# Interface mutations in a nanobody against a Ner DNA-binding domain

The surface covered by the nanobody comprised the end of one target helix, the loop after it and one face of a second helix. The target was a Ner winged helix-turn-helix DNA-binding domain-containing protein from Rhodobacterales.

Target sequence: MRHNDIPIDRARHARIKCELEIRGLKLTDLAQRIGVGASAVSSVSLGKSRSEKIEKYLASVLNQSVEELFPERYAQSEVAEEQSPGNAVNP

Starting nanobody sequence: QVQLVESGGGLVQPGGSLRLSCAASGFTFSDAIMNWYRQVPGQGLEWVTSIQPGGDTYYADSVKGRFTVSRDNPKSTVSLQMNSLKPEDTGVYYCMAIDMSDDFTEHWGQGTQVTVSS

Here is the predicted structure of the unmutated complex.
Amino acid sequence: MRHNDIPIDRARHARIKCELEIRGLKLTDLAQRIGVGASAVSSVSLGKSRSEKIEKYLASVLNQSVEELFPERYAQSEVAEEQSPGNAVNP
Amino acid sequence: QVQLVESGGGLVQPGGSLRLSCAASGFTFSDAIMNWYRQVPGQGLEWVTSIQPGGDTYYADSVKGRFTVSRDNPKSTVSLQMNSLKPEDTGVYYCMAIDMSDDFTEHWGQGTQVTVSS
């Protein structure tokens, strides 16, 4: 039985959109206000890209910490091995 | 206390130009994302443009190519150069700051009237 076997990124993305709608907001409203591309906020919400600024803004709008909203992105230091130019990942 | 004070509004004929200014105080302007919004008669509040601390800009489709936003961080001001104005641009223009140093708190100005009419 495979009911509700939704990938975690899609499930969190849906919850974020729901919480924003309760507040009268859309992801595109957030993109406008923070000055990023129209799809940048949704891409970060889904996990297709990373942005500390966008992640912090989402958490702030939802009255949570980034560690609460994105536990896998902020709880462990070893997930960020390089973060320099190009596609480098740094701790 | 935070203040955002808009100025530069007025009456202009279609095709004309205006330059709005927004003077900011009471927060770290260099950490803020600055926005212009407008209240157009018969419509709700409409986003016009954003400018990041580093100067990257974004515009609503309805104003692209006609409006230019800029900022002067040392003077804590943001400006909106509005060219080729249309009657549809008539409205009250508001400056808004997202204060990233204060948990993305929104600060709003009181607005300045822009009227585009023959």
């Amino acid at each position: 039985m495979r009911h509700n076997d939704i990938p975690i990124d899609r499930a969190r993305h849906a919850r974020i959109k729901c919480e924003l709608e309760i507040r009268g907001l859309k992801l595109t409203d957030l993109a406008q206000r923070i000055g990023v591309g129209a799809s940048a906020v949704s891409s970060v919400s889904l996990g297709k890209s990373r942005s500390e600024k966008i992640e912090k803004y989402l958490a702030s709008v939802l009255n949570q910490s980034v560690e609460e909203l994105f536990p896998e992105r902020y709880a462990q230091s070893e997930v960020a091995e390089e973060q320099s130019p190009g596609n480098a990942v740094n701790p | 206390q935070v203040q955002l004070v808009e100025s530069g509004g007025g009456l202009v004929q279609p095709g004309g130009s205006l330059r709005l200014s927004c003077a900011a105080s009471g927060f770290t302007f260099s950490d803020a994302i600055m926005n212009w919004y407008r209240q157009v008669p018969g419509q709700g509040l409409e986003w016009v443009t954003s400018i990041q601390p580093g100067g990257d800009t974004y515009y609503a489709d309805s104003v692209k190519g006609r409006f230019t936003v800029s900022r002067d961080n040392p003077k804590s001001t943001v400006s909106l150069q509005m060219n080729s104005l249309k009657p549809e641009d008539t409205g009250v223009y508001y400056c808004m700051a997202i204060d990233m140093s204060d948990d993305f708190t929104e600060h709003w100005g009181q607005g300045t009237q822009v009227t585009v009419s023959s």

All structures and outcomes here were model predictions, untested by experiment. Numbering ran sequentially along each chain, not by an antibody scheme. Each nanobody mutant was made from, and compared with, the best design so far, called the baseline.

## 1. Ile33→Leu and Phe104→Gly

Ile33 in CDR1 and Phe104 in CDR3 both touched target Ile34, and Phe104 also covered target Lys56, Tyr57 and Ser60. Relative to the baseline, the mutations greatly weakened the predicted association. No reliable complex was obtained. Losing the ring probably removed substantial packing, although neither mutation was isolated.

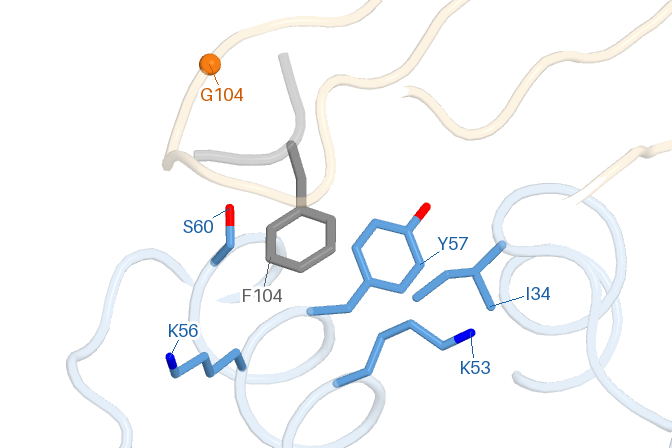
Phe104→Gly overlaid on the baseline pose, with the old side chain gray, the new residue orange and target Ile34, Lys56, Tyr57 and Ser60 blue. Dashes in these pictures mark polar contacts in a single prediction; the text follows the consensus of the predictions, so the two can differ.

## 2. Phe104→Val

Here only Phe104, which spanned both target helices, was replaced. The mutant was predicted to stick less tightly. Valine kept the second-helix contacts but missed target Ile34, suggesting it was too short to bridge the helices. Binder Asp103 lost its backbone hydrogen bond to target Ser60, while binder Glu106 gained a bond to target Tyr57.

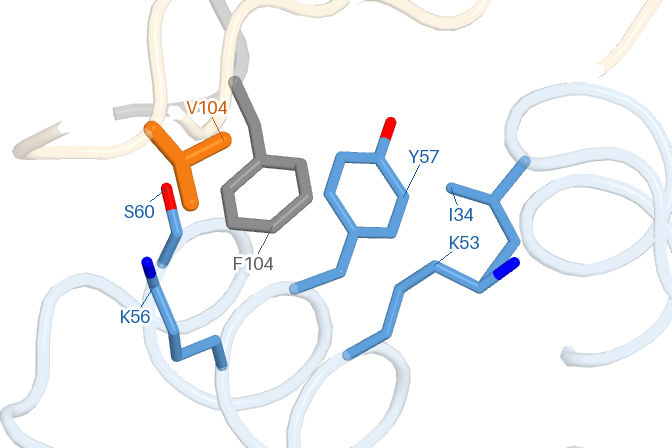
Phe104→Val near target Ile34, Lys56, Tyr57 and Ser60.

## 3. Ile33→Val and Met100→Leu

Ile33 lay against target Ile34, and Met100 in CDR3 against target Lys53. In this mutant, modelled binding was stronger, and it became the baseline. Both shorter side chains kept their partners, while binder Gln52 lost a hydrogen bond to the target Ile34 backbone. The contacts did not explain the gain.

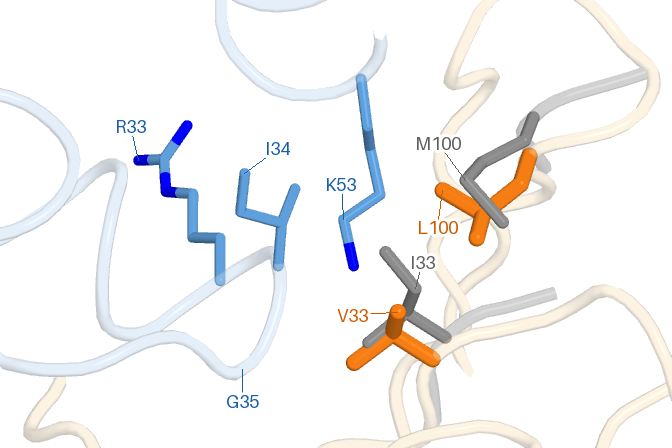
Ile33→Val and Met100→Leu near target Ile34 and Lys53.

## 4. Tyr58→His and Ile98→Arg

Tyr58 in CDR2 covered the target loop of Gly35, Val36 and Gly37, and Ile98 in CDR3 touched target Arg33. The mutant was predicted to lose much of its affinity and could not be placed confidently. Arginine might have repelled target Arg33, or histidine covered the loop poorly.

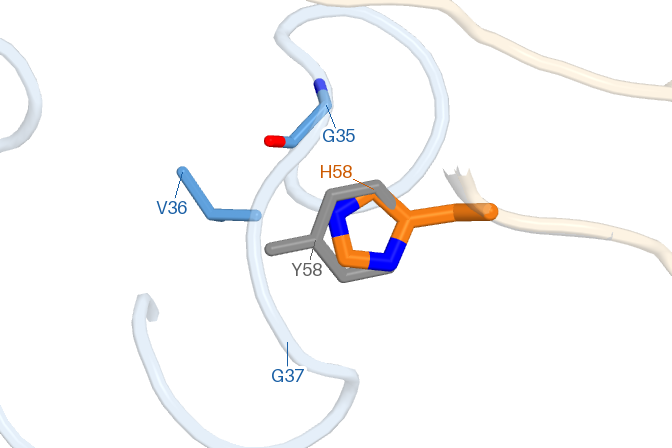
Tyr58→His overlaid on the baseline pose, near target Gly35, Val36 and Gly37.

## 5. Val33→Ile and Tyr58→Phe

Val33 touched target Ile34, and Tyr58 lay across the target loop. Set against the baseline, the mutant was a far weaker predicted binder. Ile33 kept its partner, but Phe58 missed target Gly37, hinting that the hydroxyl mattered. Binder Gln52 gained hydrogen bonds to target Ile34 and Lys53, and binder Phe104 replaced Leu100 against that lysine.

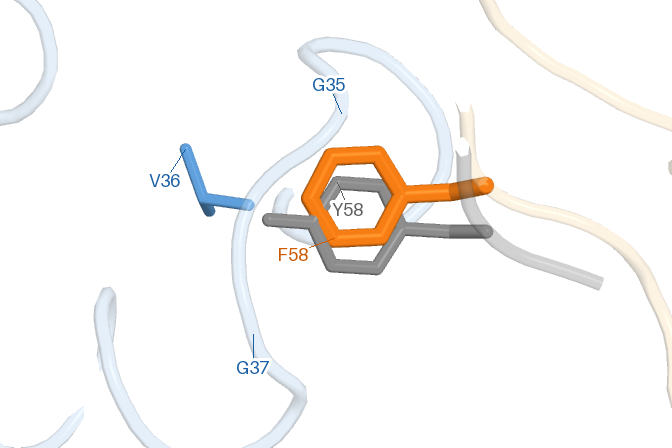
Tyr58→Phe near target Gly35, Val36 and Gly37.

## 6. Asn35→Asp and Phe104→Ile

Asn35 in CDR1 hydrogen-bonded to the target Arg33 backbone, and Phe104 rested on target Lys56 and Tyr57. The mutations were expected to weaken binding severely, and no dependable arrangement emerged. Aspartate lacks asparagine's hydrogen-bond donor and isoleucine lacks a flat ring, so either could have contributed.

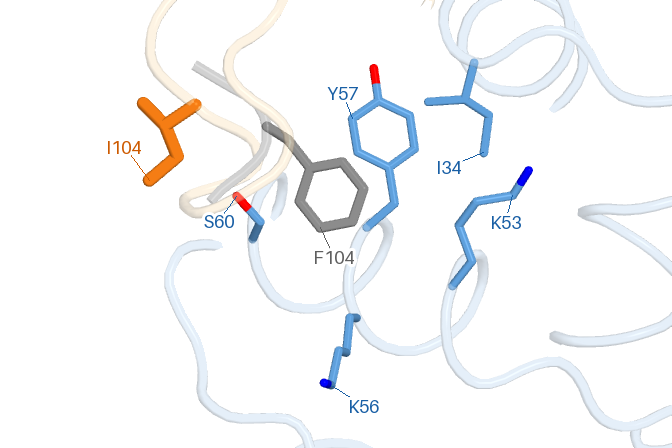
Phe104→Ile overlaid on the baseline pose, near target Lys56 and Tyr57.

## 7. Ser50→Thr and Leu100→Thr

Ser50 in CDR2 hydrogen-bonded to the target Gln32 backbone, and Leu100 touched target Lys53. The mutations weakened the computed association. Thr50 kept its bond, but Thr100 made no lasting contact, perhaps because it was too short. New contacts from binder Tyr37, Tyr58 and Ile98 to target Arg33, Gly35 and Ile34, respectively, did not compensate.

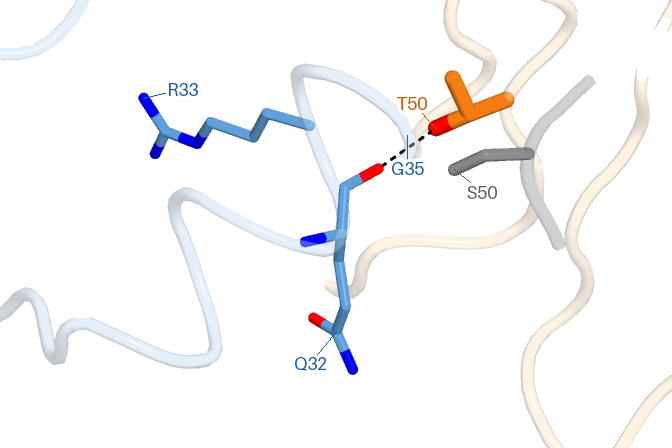
Ser50→Thr near target Gln32, Arg33 and Gly35.

## 8. Asp103→Asn

Asp103 in CDR3 hydrogen-bonded through its backbone to target Ser60. The mutant was predicted to stick about as tightly as before, and the baseline stood. The bond survived, consistent with its needing no side-chain charge. Binder Phe104 took over from Leu100 against target Lys53.

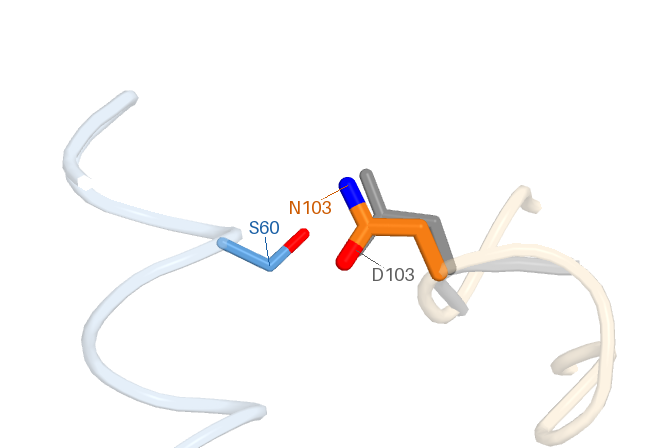
Asp103→Asn near target Ser60.

## 9. Tyr58→Asn and Phe104→Ile

Tyr58 covered the target loop, and Phe104 touched target Lys56 and Tyr57. Modelled binding was much weaker than in the baseline, with no credible complex. Removing both rings probably sacrificed broad packing on each side of the site.

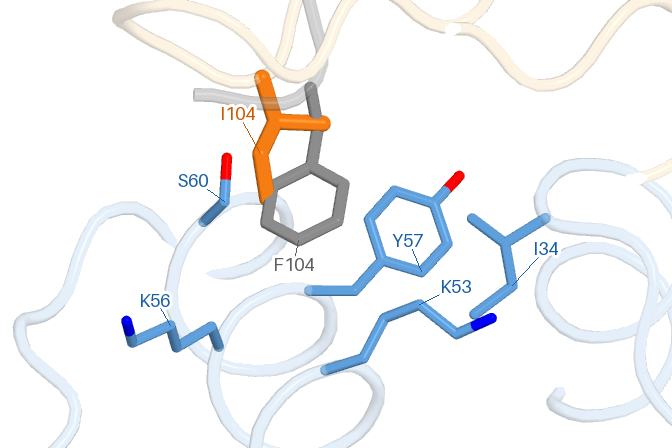
Phe104→Ile overlaid on the baseline pose, near target Lys56 and Tyr57.

## 10. Tyr58→Phe

This mutation removed only the hydroxyl of Tyr58, which lay over target Gly35, Val36 and Gly37. The mutant lost much of its predicted affinity, and its position became uncertain. A ring alone thus seemed insufficient, although no baseline hydrogen bond explained the hydroxyl's importance.

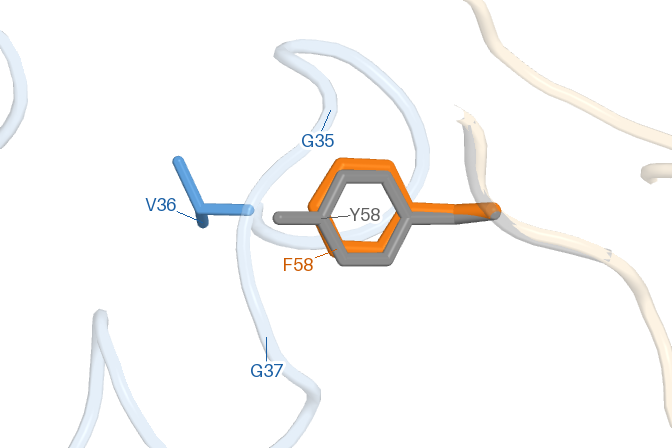
Tyr58→Phe overlaid on the baseline pose, near target Gly35, Val36 and Gly37.

## 11. Gln52→Asn and Ile98→Leu

Gln52 in CDR2 hydrogen-bonded to the target Gly35 backbone, and Ile98 touched target Arg33. The mutant was a stronger predicted binder and became the baseline. Asn52 kept the bond, while Leu98 reached target Ile34 and Tyr57 as well as Arg33. Leucine's more distant branch point may have fitted better between the helices, although neither mutation was tested alone. Binder Asn35 and Leu100 lost their packing contacts, and Asp103 its backbone bond.

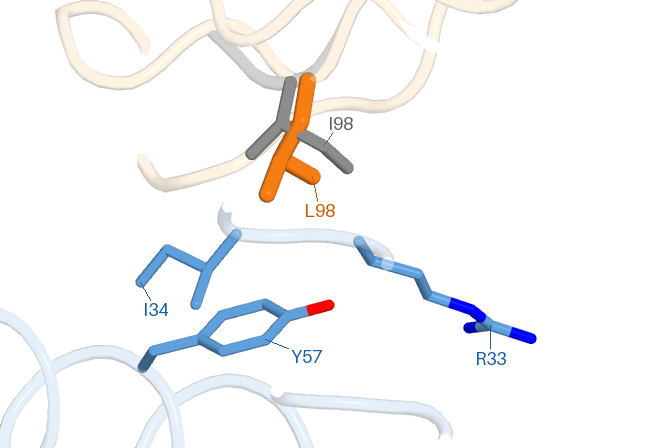
Ile98→Leu near target Arg33, Ile34 and Tyr57.

## 12. Asn52→Thr and Leu98→Tyr

Asn52 bonded to the target Gly35 backbone, and Leu98 sat among target Arg33, Ile34 and Tyr57. The mutations were expected to weaken binding sharply, and no trustworthy complex resulted. Tyrosine may have been too bulky, or threonine too short to bond.

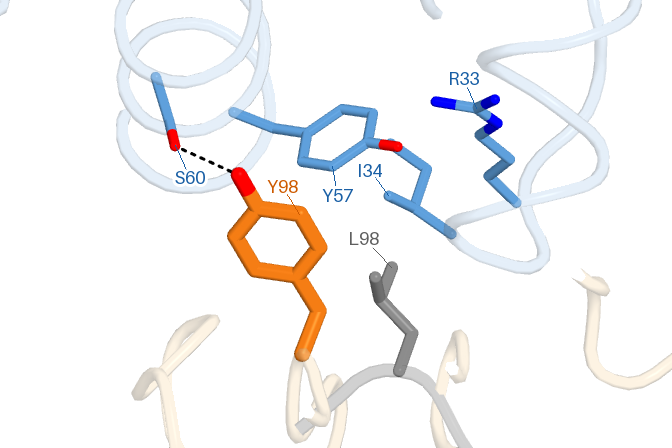
Leu98→Tyr near target Arg33, Ile34 and Tyr57.

## 13. Tyr58→Met and Leu98→Tyr

Tyr58 lay on the target loop, and Leu98 between the target helices. The mutations greatly weakened the predicted association, leaving the orientation unresolved. Crowding at position 98 was again plausible, but losing Tyr58 might have sufficed.

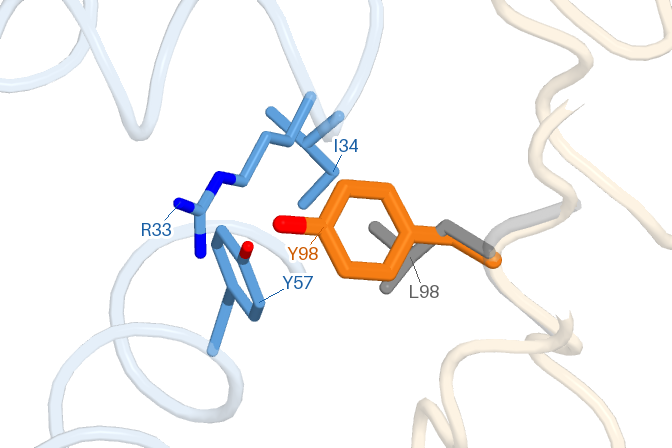
Leu98→Tyr overlaid on the baseline pose, near target Arg33, Ile34 and Tyr57.

## 14. Tyr58→Ile

Tyr58, spanning target Gly35, Val36 and Gly37, was replaced alone. The mutant was predicted to stick far less tightly and had no reliable placement. Glycines leave backbone exposed, which a flat, polar-tipped ring probably covered better than a branched hydrocarbon.

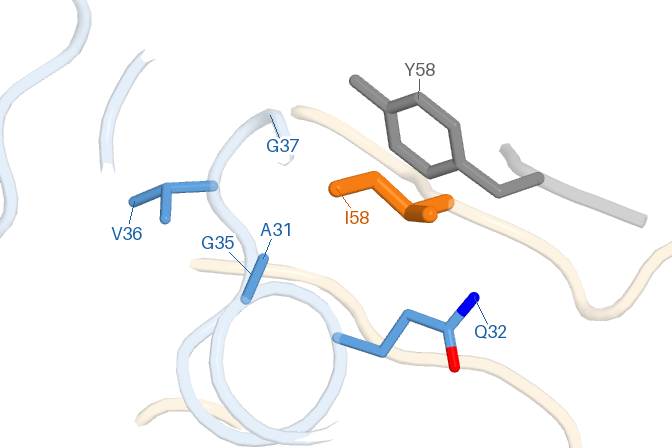
Tyr58→Ile near target Gly35, Val36 and Gly37.

## 15. Asp103→Tyr

Asp103 only grazed target Ser60 in this baseline. The mutant's computed binding was about as strong, and the baseline was retained. Tyrosine settled against that serine without evident benefit, suggesting a tolerant, peripheral position.

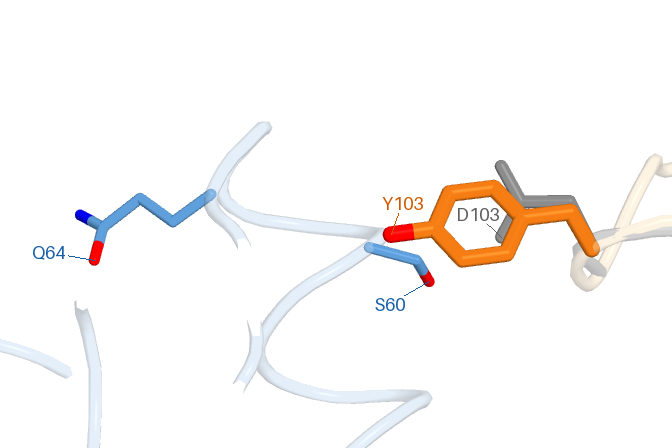
Asp103→Tyr near target Ser60 and Gln64.

## 16. Tyr58→Phe and Thr105→Ile

Tyr58 covered the target loop, whereas Thr105 in CDR3 had no persistent target contact. The mutant was predicted to lose affinity heavily and yielded no convincing complex. The missing hydroxyl was the likelier cause, given mutant 10.

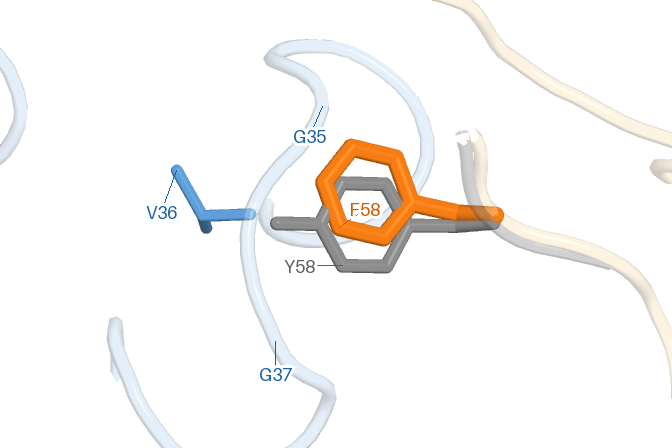
Tyr58→Phe overlaid on the baseline pose, near target Gly35, Val36 and Gly37.

## 17. Asp103→Asn and Glu106→Gly

Asp103 brushed target Ser60, and Glu106 in CDR3 formed a salt bridge with target Arg33. The mutant was a much weaker predicted binder and could not be positioned reliably. Since Asp103→Asn had been neutral on an earlier baseline, losing the salt bridge was the probable cause.

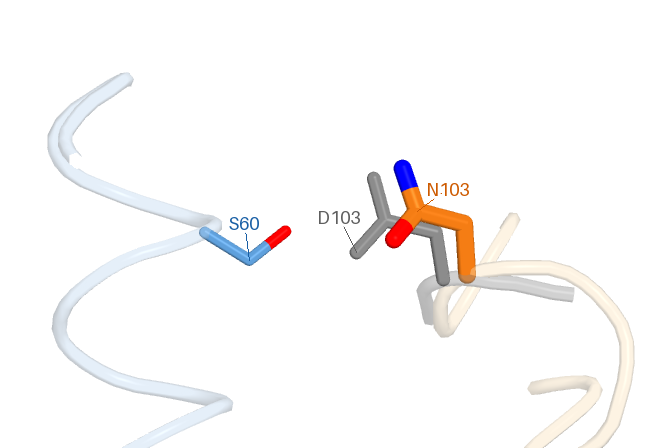
Asp103→Asn overlaid on the baseline pose, near target Ser60.

## 18. Pro53→Glu

Binder Pro53 in CDR2 made no sustained target contact. The mutation was expected to strengthen binding and was carried forward. Glutamate formed a salt bridge with target Lys53, probably helping by pairing with its positive charge. Binder Asp103 regained its backbone bond to target Ser60, and binder Phe104 again reached target Ile34.

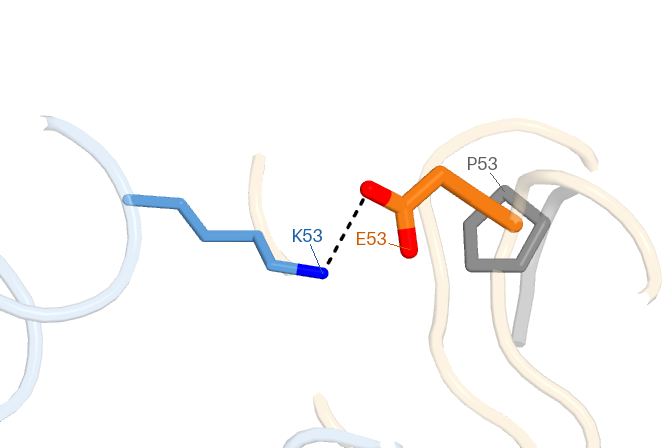
Pro53→Glu near target Lys53.

## The final design and the target's preferences

The best design carried Ile33→Val, Gln52→Asn, Pro53→Glu, Ile98→Leu and Met100→Leu. Its predicted binding was far stronger than that of the starting nanobody, with a confidently modelled interface.

Final nanobody sequence: QVQLVESGGGLVQPGGSLRLSCAASGFTFSDAVMNWYRQVPGQGLEWVTSINEGGDTYYADSVKGRFTVSRDNPKSTVSLQMNSLKPEDTGVYYCMALDLSDDFTEHWGQGTQVTVSS

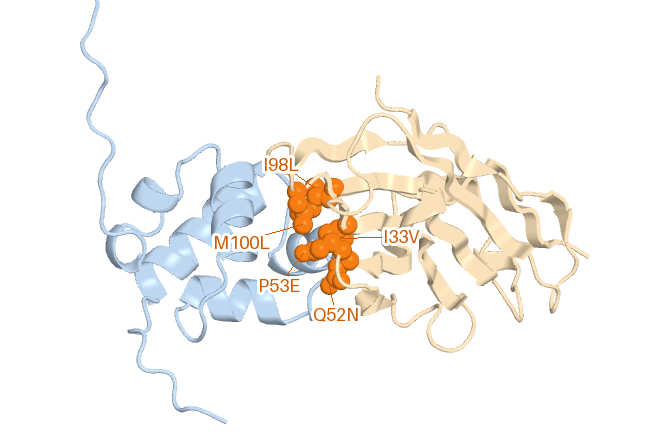
The final complex, with the target pale blue, the binder pale orange and side chains differing from the start as orange spheres.

The predictions favored a nonpolar center flanked by aromatic rings. Binder Val33, Leu98 and Phe104 gathered around target Ile34, with the latter two extending to target Tyr57. Binder Tyr58 covered the glycine-rich loop, and even phenylalanine could not substitute for it.

Around this center, the favored design used short polar side chains, binder Asn35, Ser50 and Asn52, to bond with the backbone of target Arg33, Gln32 and Gly35, respectively. It also paired basic residues with acids: binder Glu106 with target Arg33, and binder Glu53 with target Lys53. Binder position 103 tolerated aspartate, asparagine or tyrosine.

The predictions argued most clearly against replacing binder Tyr58 or shrinking Phe104. On the weaker evidence of double mutants, they also disfavored removing Glu106 or placing a bulky or positively charged side chain at position 98.